The target is the peptidase C51 domain of the probable autolysin LytO from Staphylococcus aureus.

Target sequence: KNEFIEWLKTSEGKQFNVDLWYGFQCFDYANAGWKVLFGLLLKGLGAKDIPFANNFDGLATVYQNTPDFLAQPGDMVVFGSNYGAGYGHVAWVIEATLDYIIVYEQNWLGGGWTDGIEQPGWGWEKVTRRQHAYDFPMWFIR

Starting minibinder: DEEKKEIYKTMEDLFNNFYDNFKKVFSRKTGGDKDKIKKLEELYEKSKKELKDLYDKIVDEKSIEEMYSELTDLMEELSEEFKDIYEEFV

Computed backbone of the complex, before any changes:
Amino acid sequence: KNEFIEWLKTSEGKQFNVDLWYGFQCFDYANAGWKVLFGLLLKGLGAKDIPFANNFDGLATVYQNTPDFLAQPGDMVVFGSNYGAGYGHVAWVIEATLDYIIVYEQNWLGGGWTDGIEQPGWGWEKVTRRQHAYDFPMWFIR
Amino acid sequence: DEEKKEIYKTMEDLFNNFYDNFKKVFSRKTGGDKDKIKKLEELYEKSKKELKDLYDKIVDEKSIEEMYSELTDLMEELSEEFKDIYEEFV
């Protein structure tokens, strides 16, 4: 857990494309972290599907937030279909209070796209530290 | 298919766990009001039926990816109903 938090901190400013296609999407960064933790890849048509498309038994627990939910560093946070052009969004939590979360994320601004070609420096958006309000619903994989 | 059943079981378990936690918060914030809690329980039972009905309708007709995508969409719709009842009574 502490080693993963340090990996998250060192990932800021980098770009990740795990499937080597379509640039540096939020899902690619989630997979980069999941590979660090477990050596596995996540399933889902979009980020929003991650909590339900995957069997996390023995690896993690999925929480859907309640009004008093407190996220923890190292949680994977999943945003629903109001984000990511309907595909959702996914990020890694680094800090949290009851009022907000602070994440590292890729492609929140949509700048991670490439025209199907993967090269360093293509797609301008990099892993960025950002504050988000809790939304309802949100899912947290711990 | 066993994989489809496992996905549905996981979704069902997640929803039940969410409900248990949501009900605790809801009960505390409404002061244990029996009428409001009954309405929440009715929403829960309706929600479980809708999830089961959708699963039964699509399990043999859809790919695994299509199935969890449709179930995910329904979960988001149901979550909005829980948000609405919370905002109404809390």
């Amino acid at each position: 857990k502490n080693e993963f938090i340090e990996w998250l901190k060192t990932s800021e400013g980098k770009q990740f494309n795990v499937d080597l296609w379509y640039g540096f999407q939020c899902f690619d960064y989630a997979n980069a972290g999941w590979k660090v933790l477990f050596g596995l890849l996540l399933k889902g048509l979009g980020a929003k599907d991650i909590p339900f498309a995957n069997n996390f038994d023995g690896l993690a627990t999925v929480y859907q937030n309640t009004p008093d939910f407190l996220a923890q560093p190292g949680d994977m946070v999943v945003f629903g279909s109001n984000y990511g052009a309907g595909y959702g969004h996914v990020a890694w939590v680094i800090e949290a209070t009851l009022d907000y979360i602070i994440v590292y994320e890729q492609n929140w601004l949509g700048g991670g796209w490439t025209d199907g070609i993967e090269q360093p420096g293509w797609g301008w958006e990099k892993v960025t530290r950002r504050q988000h309000a809790y939304d309802f619903p949100m899912w947290f994989i711990r | 298919d066993e994989e489809k059943k496992e996905i549905y079981k996981t979704m069902e378990d997640l929803f039940n766990n969410f409900y248990d936690n949501f009900k605790k918060v809801f009960s505390r914030k409404t002061g244990g009001d029996k009428d409001k809690i009954k309405k929440l329980e009715e929403l829960y039972e309706k929600s479980k039926k809708e999830l089961k009905d959708l699963y039964d309708k699509i399990v043999d007709e859809k790919s695994i990816e299509e199935m969890y995508s449709e179930l995910t969409d329904l979960m988001e719709e149901l979550s909005e109903e829980f948000k609405d009842i919370y905002e109404e009574f809390v």

All structures and binding outcomes here are computed predictions, not measured results.

Q: What do L14I, E65D, Y68L and E80L do to the starting binder? Its L14 touches target F52, V62 and W139, E65 meets target L45, Y68 covers target G44, D49 and A53, and E80 grazes target F136 and P137.

A: The variant ranks far higher and becomes the baseline. I14 gives up target W139, D65 has no lasting contact, and L68 trades target G44 for F52. Leucine against that aromatic ring may help, but no change can be credited alone.

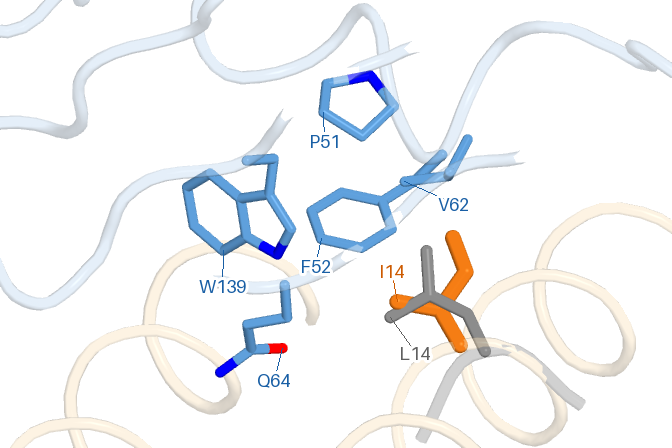
L14I near target F52, V62 and W139, with the old side chain gray, the new one orange and target residues blue. In every panel, a dashed line is a polar contact in that particular model; the text counts only contacts that most of the models share.

Q: How about V25L, R28T, L68N and D73Q? On helix 1, V25 touches target P67 and D68, and R28 skims the latter. On helix 3, L68 meets target D49, F52 and A53, while D73 forms a salt bridge with target K48.

A: The rank is about level, so the baseline stays. N68 retains only target D49, while Q73 hydrogen-bonds to target S81 and binder S69 to target K48. Gains may offset losses.

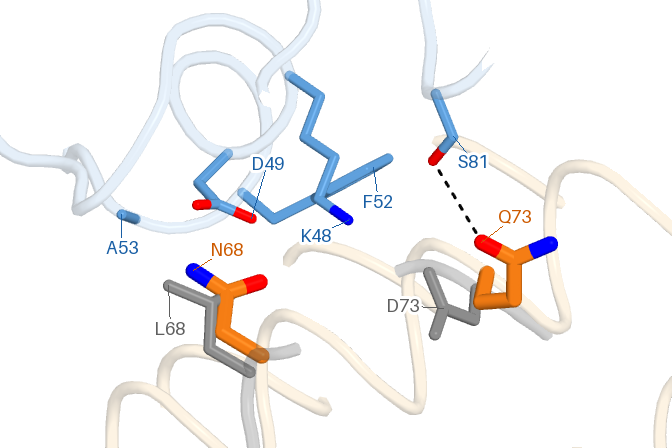
L68N and D73Q beside target K48, D49, F52 and S81.

Q: Binder K83 lies against target F136. What follows from K83V alone?

A: It ranks slightly higher and is carried forward. Valine keeps that contact, and binder D73 and S79 gain hydrogen bonds to target S81 and Q64, respectively. The small benefit may be indirect.

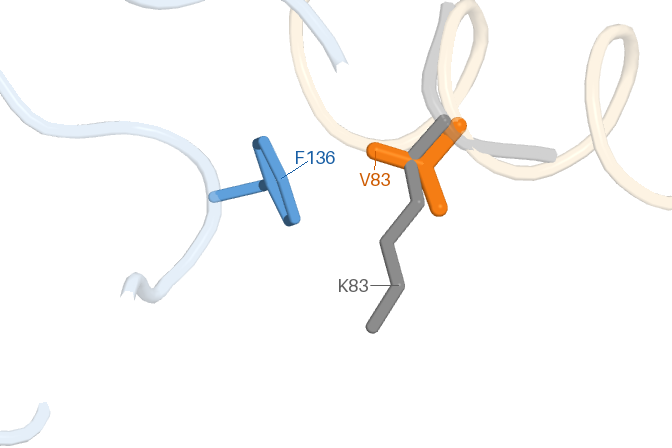
K83V next to target F136.

Q: What if I7L, I14F, G31N and L68Y come together? Binder I7 brushes target F52, I14 and L68 both press against it, and G31 sits in a loop without stable target contact.

A: This ranks far lower and is dropped. The binder cannot be placed reliably, so its new contacts are unknown. Larger rings might crowd target F52, although the starting design accommodates Y68.

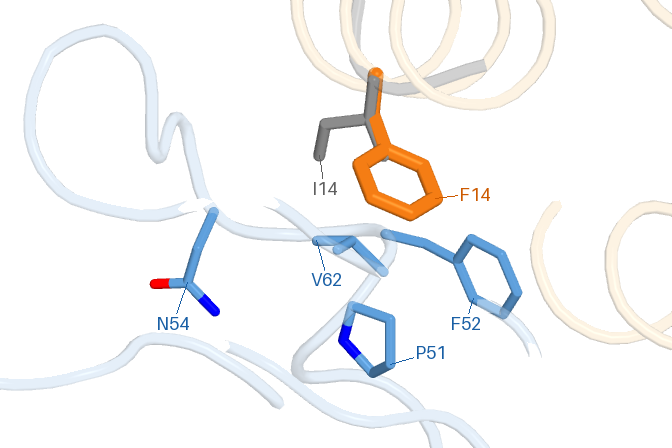
I14F near target P51, F52 and V62, with the old binder overlaid on the new pose.

Q: What does L68N do by itself, replacing the leucine that covers target D49, F52 and A53?

A: It ranks lower, and leucine stays. Asparagine holds only target D49, and binder R28 loses a salt bridge to target D68. A polar amide probably makes a poor cover for the nonpolar surface of target F52 and A53.

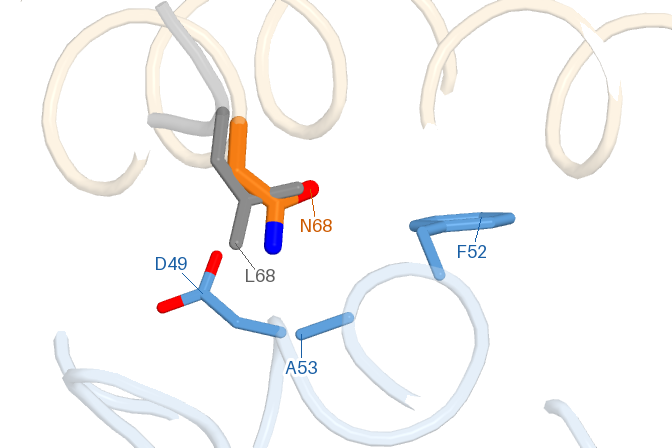
L68N facing target D49, F52 and A53.

Q: How do the aromatic changes I7Y, V25Y, S69W and L80Y fare? Binder V25 rests on target D68, while I7, S69 and L80 only graze target F52, K48 and F136, respectively.

A: The rank hardly moves, and none is kept. W69 reaches target L45, K48 and Y87, and Y80 hydrogen-bonds to target N82, but L68 leaves target D49. Extra contact at the edges need not improve predicted binding.

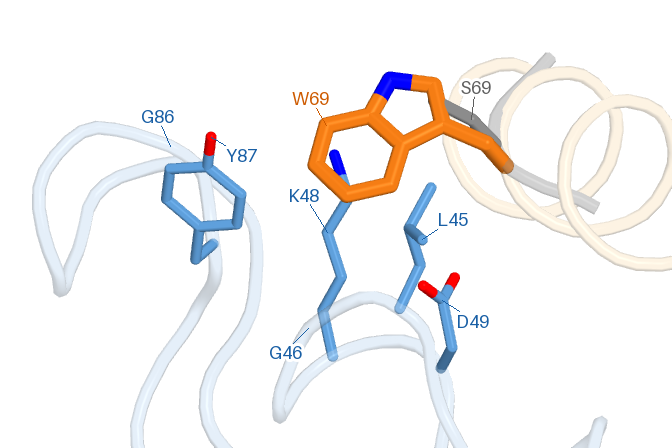
S69W among target L45, K48 and Y87.

Q: What comes of I7M, F18R, T72H and S79D? Binder I7 skims target F52, F18 lies along target Q64, N65 and T66, T72 meets target K48, and S79 hydrogen-bonds to target Q64.

A: The variant ranks far lower, with no trustworthy arrangement, and is discarded. Burying new charges near target Q64 could be costly, though the changes cannot be separated.

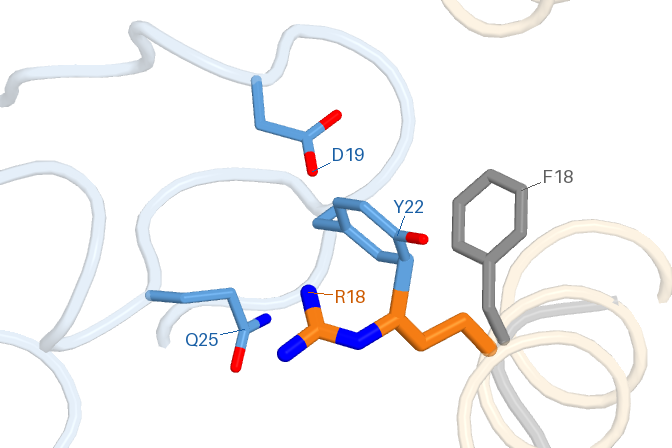
F18R with target D19, Y22 and Q25, the old binder superimposed on the new pose.

Q: And F18H with L68K? Binder F18 covers target Q64 through T66, and L68 covers target D49, F52 and A53.

A: The pair ranks far lower, leaving the baseline in place. Where the binder sits is uncertain, plausibly because separate patches lose their hydrophobic cover at once.

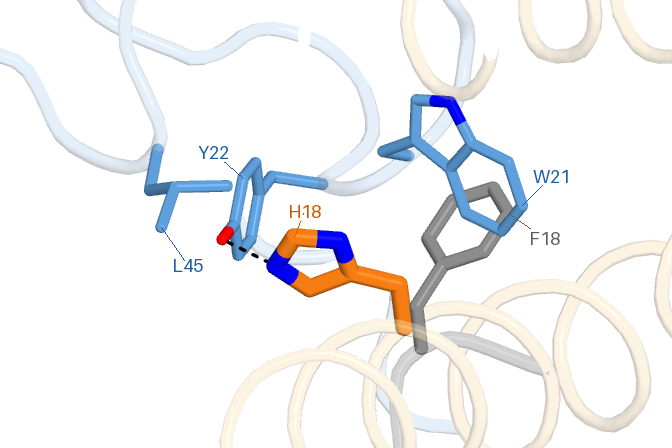
F18H with target W21, Y22 and L45, the old binder aligned to the new pose.

Q: Where do E6S, V25A, D73L and Y86W lead? Binder E6 grazes target N55, V25 meets target D68, D73 bonds with target K48 and S81, and Y86 leans on target P67.

A: They rank lower and are set aside. A25 and W86 keep their partners, but L73 can form neither the salt bridge nor the hydrogen bond, and binder R28 loses its pairing with target D68. Those polar losses may explain the drop.

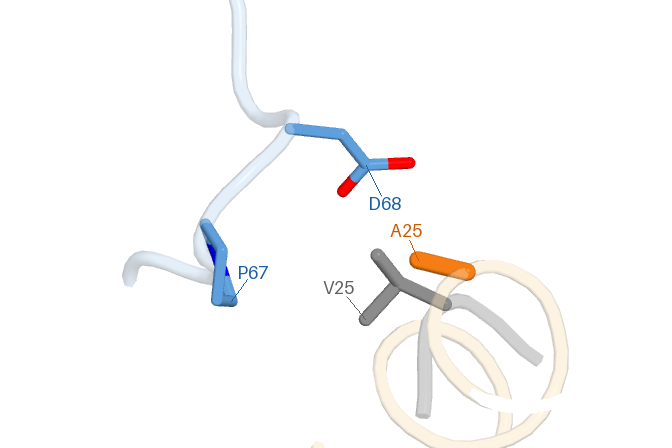
V25A beside target P67 and D68.

Q: Binder M11 touches target F52, and F18 spans target Q64 through T66. What happens with M11I and F18Q?

A: The result ranks far lower, so neither is adopted. I11 still reaches target F52, but Q18 keeps only target Q64, and binder F22 comes off target T66 and P67. The ring at 18 may help seat its neighbor, though M11I could share the blame.

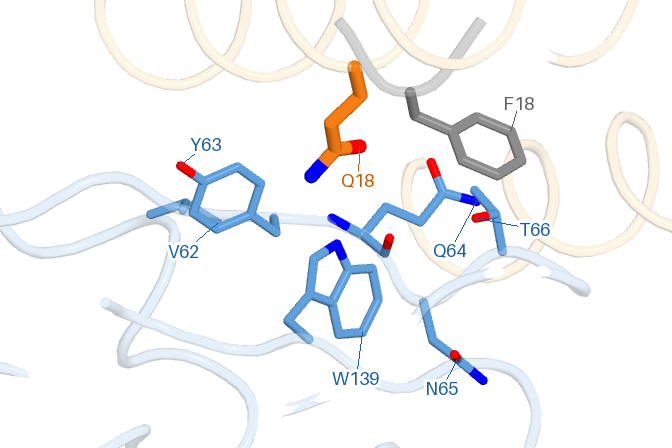
F18Q alongside target Q64, N65 and T66.

Q: What about Y86W alone, where the binder's tyrosine rests on target P67?

A: It ranks about the same, and tyrosine remains. Tryptophan also covers the proline, suggesting either ring serves, although binder F22 leaves target T66 and R28 loses its salt bridge.

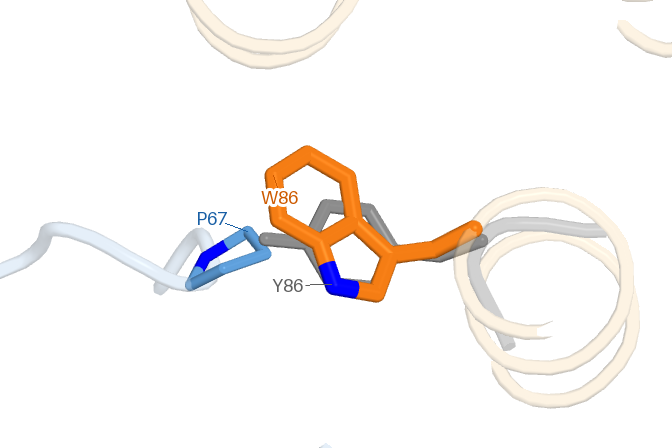
Y86W against target P67.

Q: How does the binder take I14T, F18S, D73E and E76L? Its I14 touches target P51, F52 and V62, F18 covers target Q64 through T66, D73 pairs with target K48, and both D73 and E76 hydrogen-bond to target S81.

A: It ranks far lower, and the baseline holds. No dependable complex emerges. Shrinking hydrophobic side chains on helix 1 while removing a carboxylate from helix 3 probably undermines both helices' contacts.

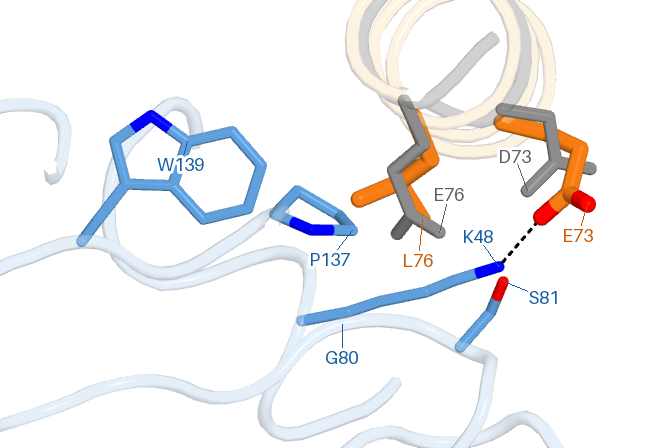
E76L and D73E near target K48, S81 and P137.

Q: What is the effect of E3D, L68I, E76Y and S79T? Binder E3 has no regular partner, L68 meets target D49, F52 and A53, E76 bonds to the backbone and side chain of target S81, and S79 bonds to target Q64.

A: This combination ranks lower and is not retained. I68 and T79 preserve those contacts, whereas Y76 lies against target N82 and P137 without bonding to S81. That loss is the likeliest cause.

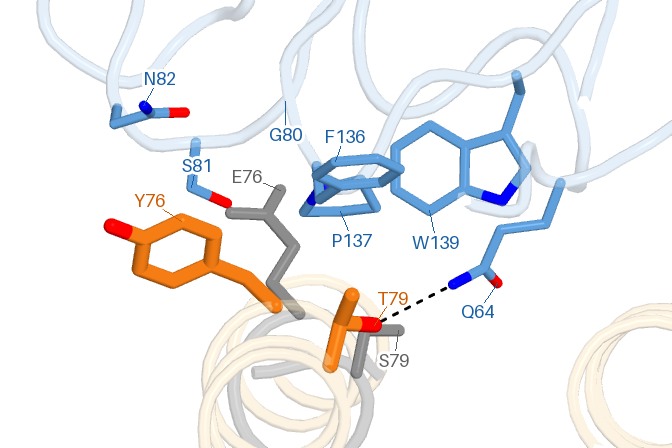
E76Y and S79T around target Q64, S81, N82 and P137.

Q: Binder T72 touches target K48, and V83 touches target F136. What do T72I and the reversion V83K bring?

A: The variant ranks higher and is the new baseline. I72 spreads over target K48, D49 and F52, while K83 stays on target F136. Binder I7 also settles on target F52, and F22 on target F136. Fuller nonpolar cover of these rings is a plausible reason, though T72I is never tested alone.

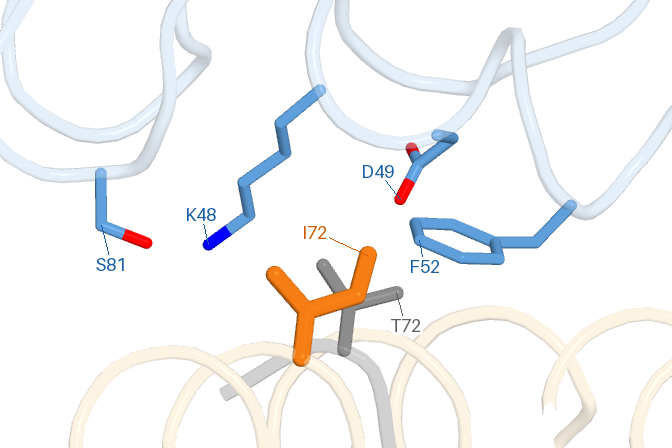
T72I by target K48, D49 and F52.

Q: What if F18I joins M75L? Binder F18 now contacts target Q64, N65, T66 and F136, and M75 contacts target F52.

A: Together they rank far lower and are rejected. L75 keeps its partner, but I18 reaches only target Q64, and binder F22 loses target P67 and F136. Hydrophobicity alone seems insufficient at 18, where a broad, flat ring may matter.

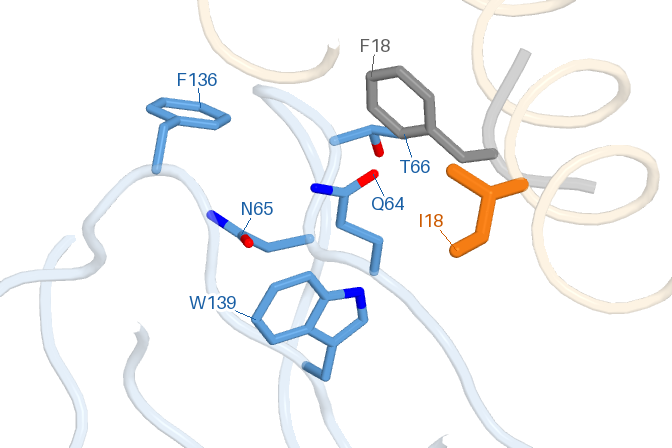
F18I near target Q64, N65, T66 and F136.

Q: How do T10E, F18Q, E76F and S79H compare? Binder T10 touches target F52, F18 lies against target Q64 through T66 and F136, and E76 and S79 hydrogen-bond to target S81 and Q64, respectively.

A: They rank far lower, and the baseline is unchanged. The binder's placement is too doubtful to read contacts from, but the result fits earlier variants replacing F18 or E76.

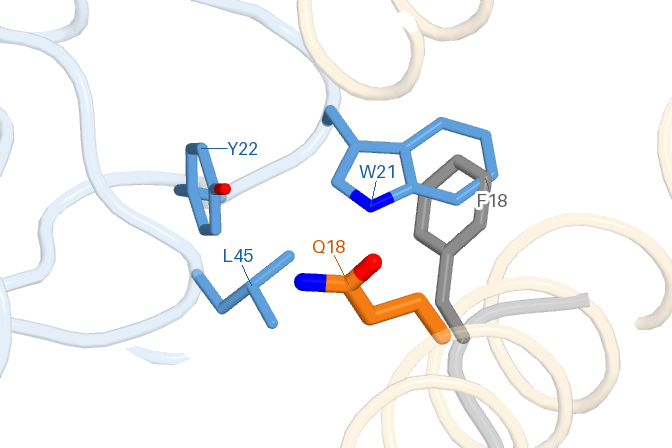
F18Q with target W21, Y22 and L45, the old binder laid over the new pose.

Q: What does E76Y do alone? The binder's glutamate touches target G80, S81 and P137 and hydrogen-bonds to the serine.

A: Tyrosine ranks lower, so glutamate stays. Y76 hydrogen-bonds to target N82 but leaves G80 and S81. A carboxylate likely fits better because it can accept bonds from both the serine's backbone and its hydroxyl.

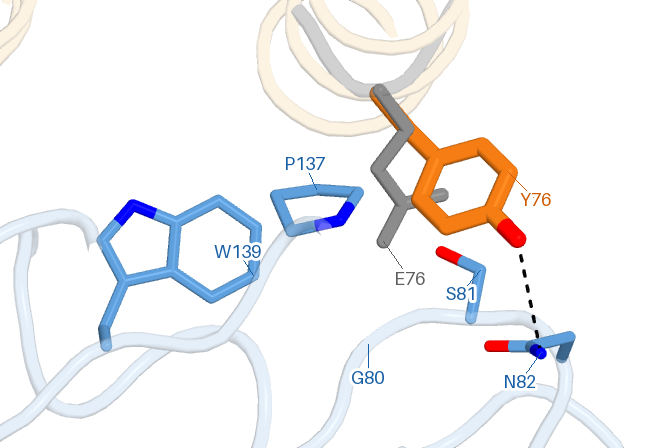
E76Y beside target G80, S81, N82 and P137.

Q: Binder E6 only brushes target N55. Where does E6L land?

A: It ranks roughly level and is not taken up. L6 finds no lasting partner, suggesting that this position contributes little.

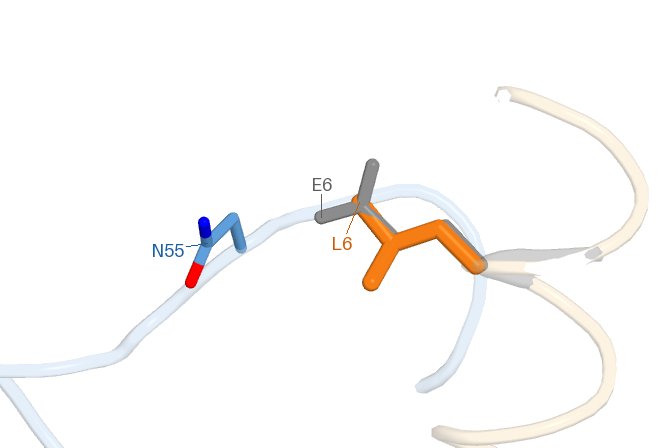
E6L near target N55.

The best design overall is the baseline reached with T72I and V83K. It ranks far higher than the start and differs from it by L14I, E65D, Y68L, T72I and E80L.

Final sequence: DEEKKEIYKTMEDIFNNFYDNFKKVFSRKTGGDKDKIKKLEELYEKSKKELKDLYDKIVDEKSIDEMLSELIDLMEELSLEFKDIYEEFV

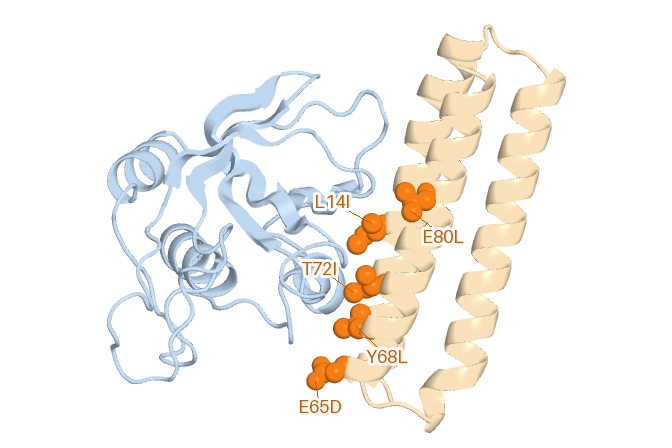
The final complex, with the target pale blue, the binder pale orange and side chains that differ from the start as orange spheres.

The predictions favor a binder that surrounds target F52 with largely nonpolar side chains, here I7, T10, M11, I14, L68, I72 and M75. They also favor phenylalanine at binder position 18, along target Q64 through T66, with aromatic rings at binder 22 and 86 on target P67. Every variant replacing F18 ranks far lower, although each carries other changes too.

On the polar side, the predictions favor binder E76 and D73 bonding to target S81, and a small hydroxyl side chain at binder 79 for target Q64. They argue against replacing F18, putting asparagine at 68 or trading E76 for tyrosine, and they show no clear reward for adding large rings around the edge of the interface.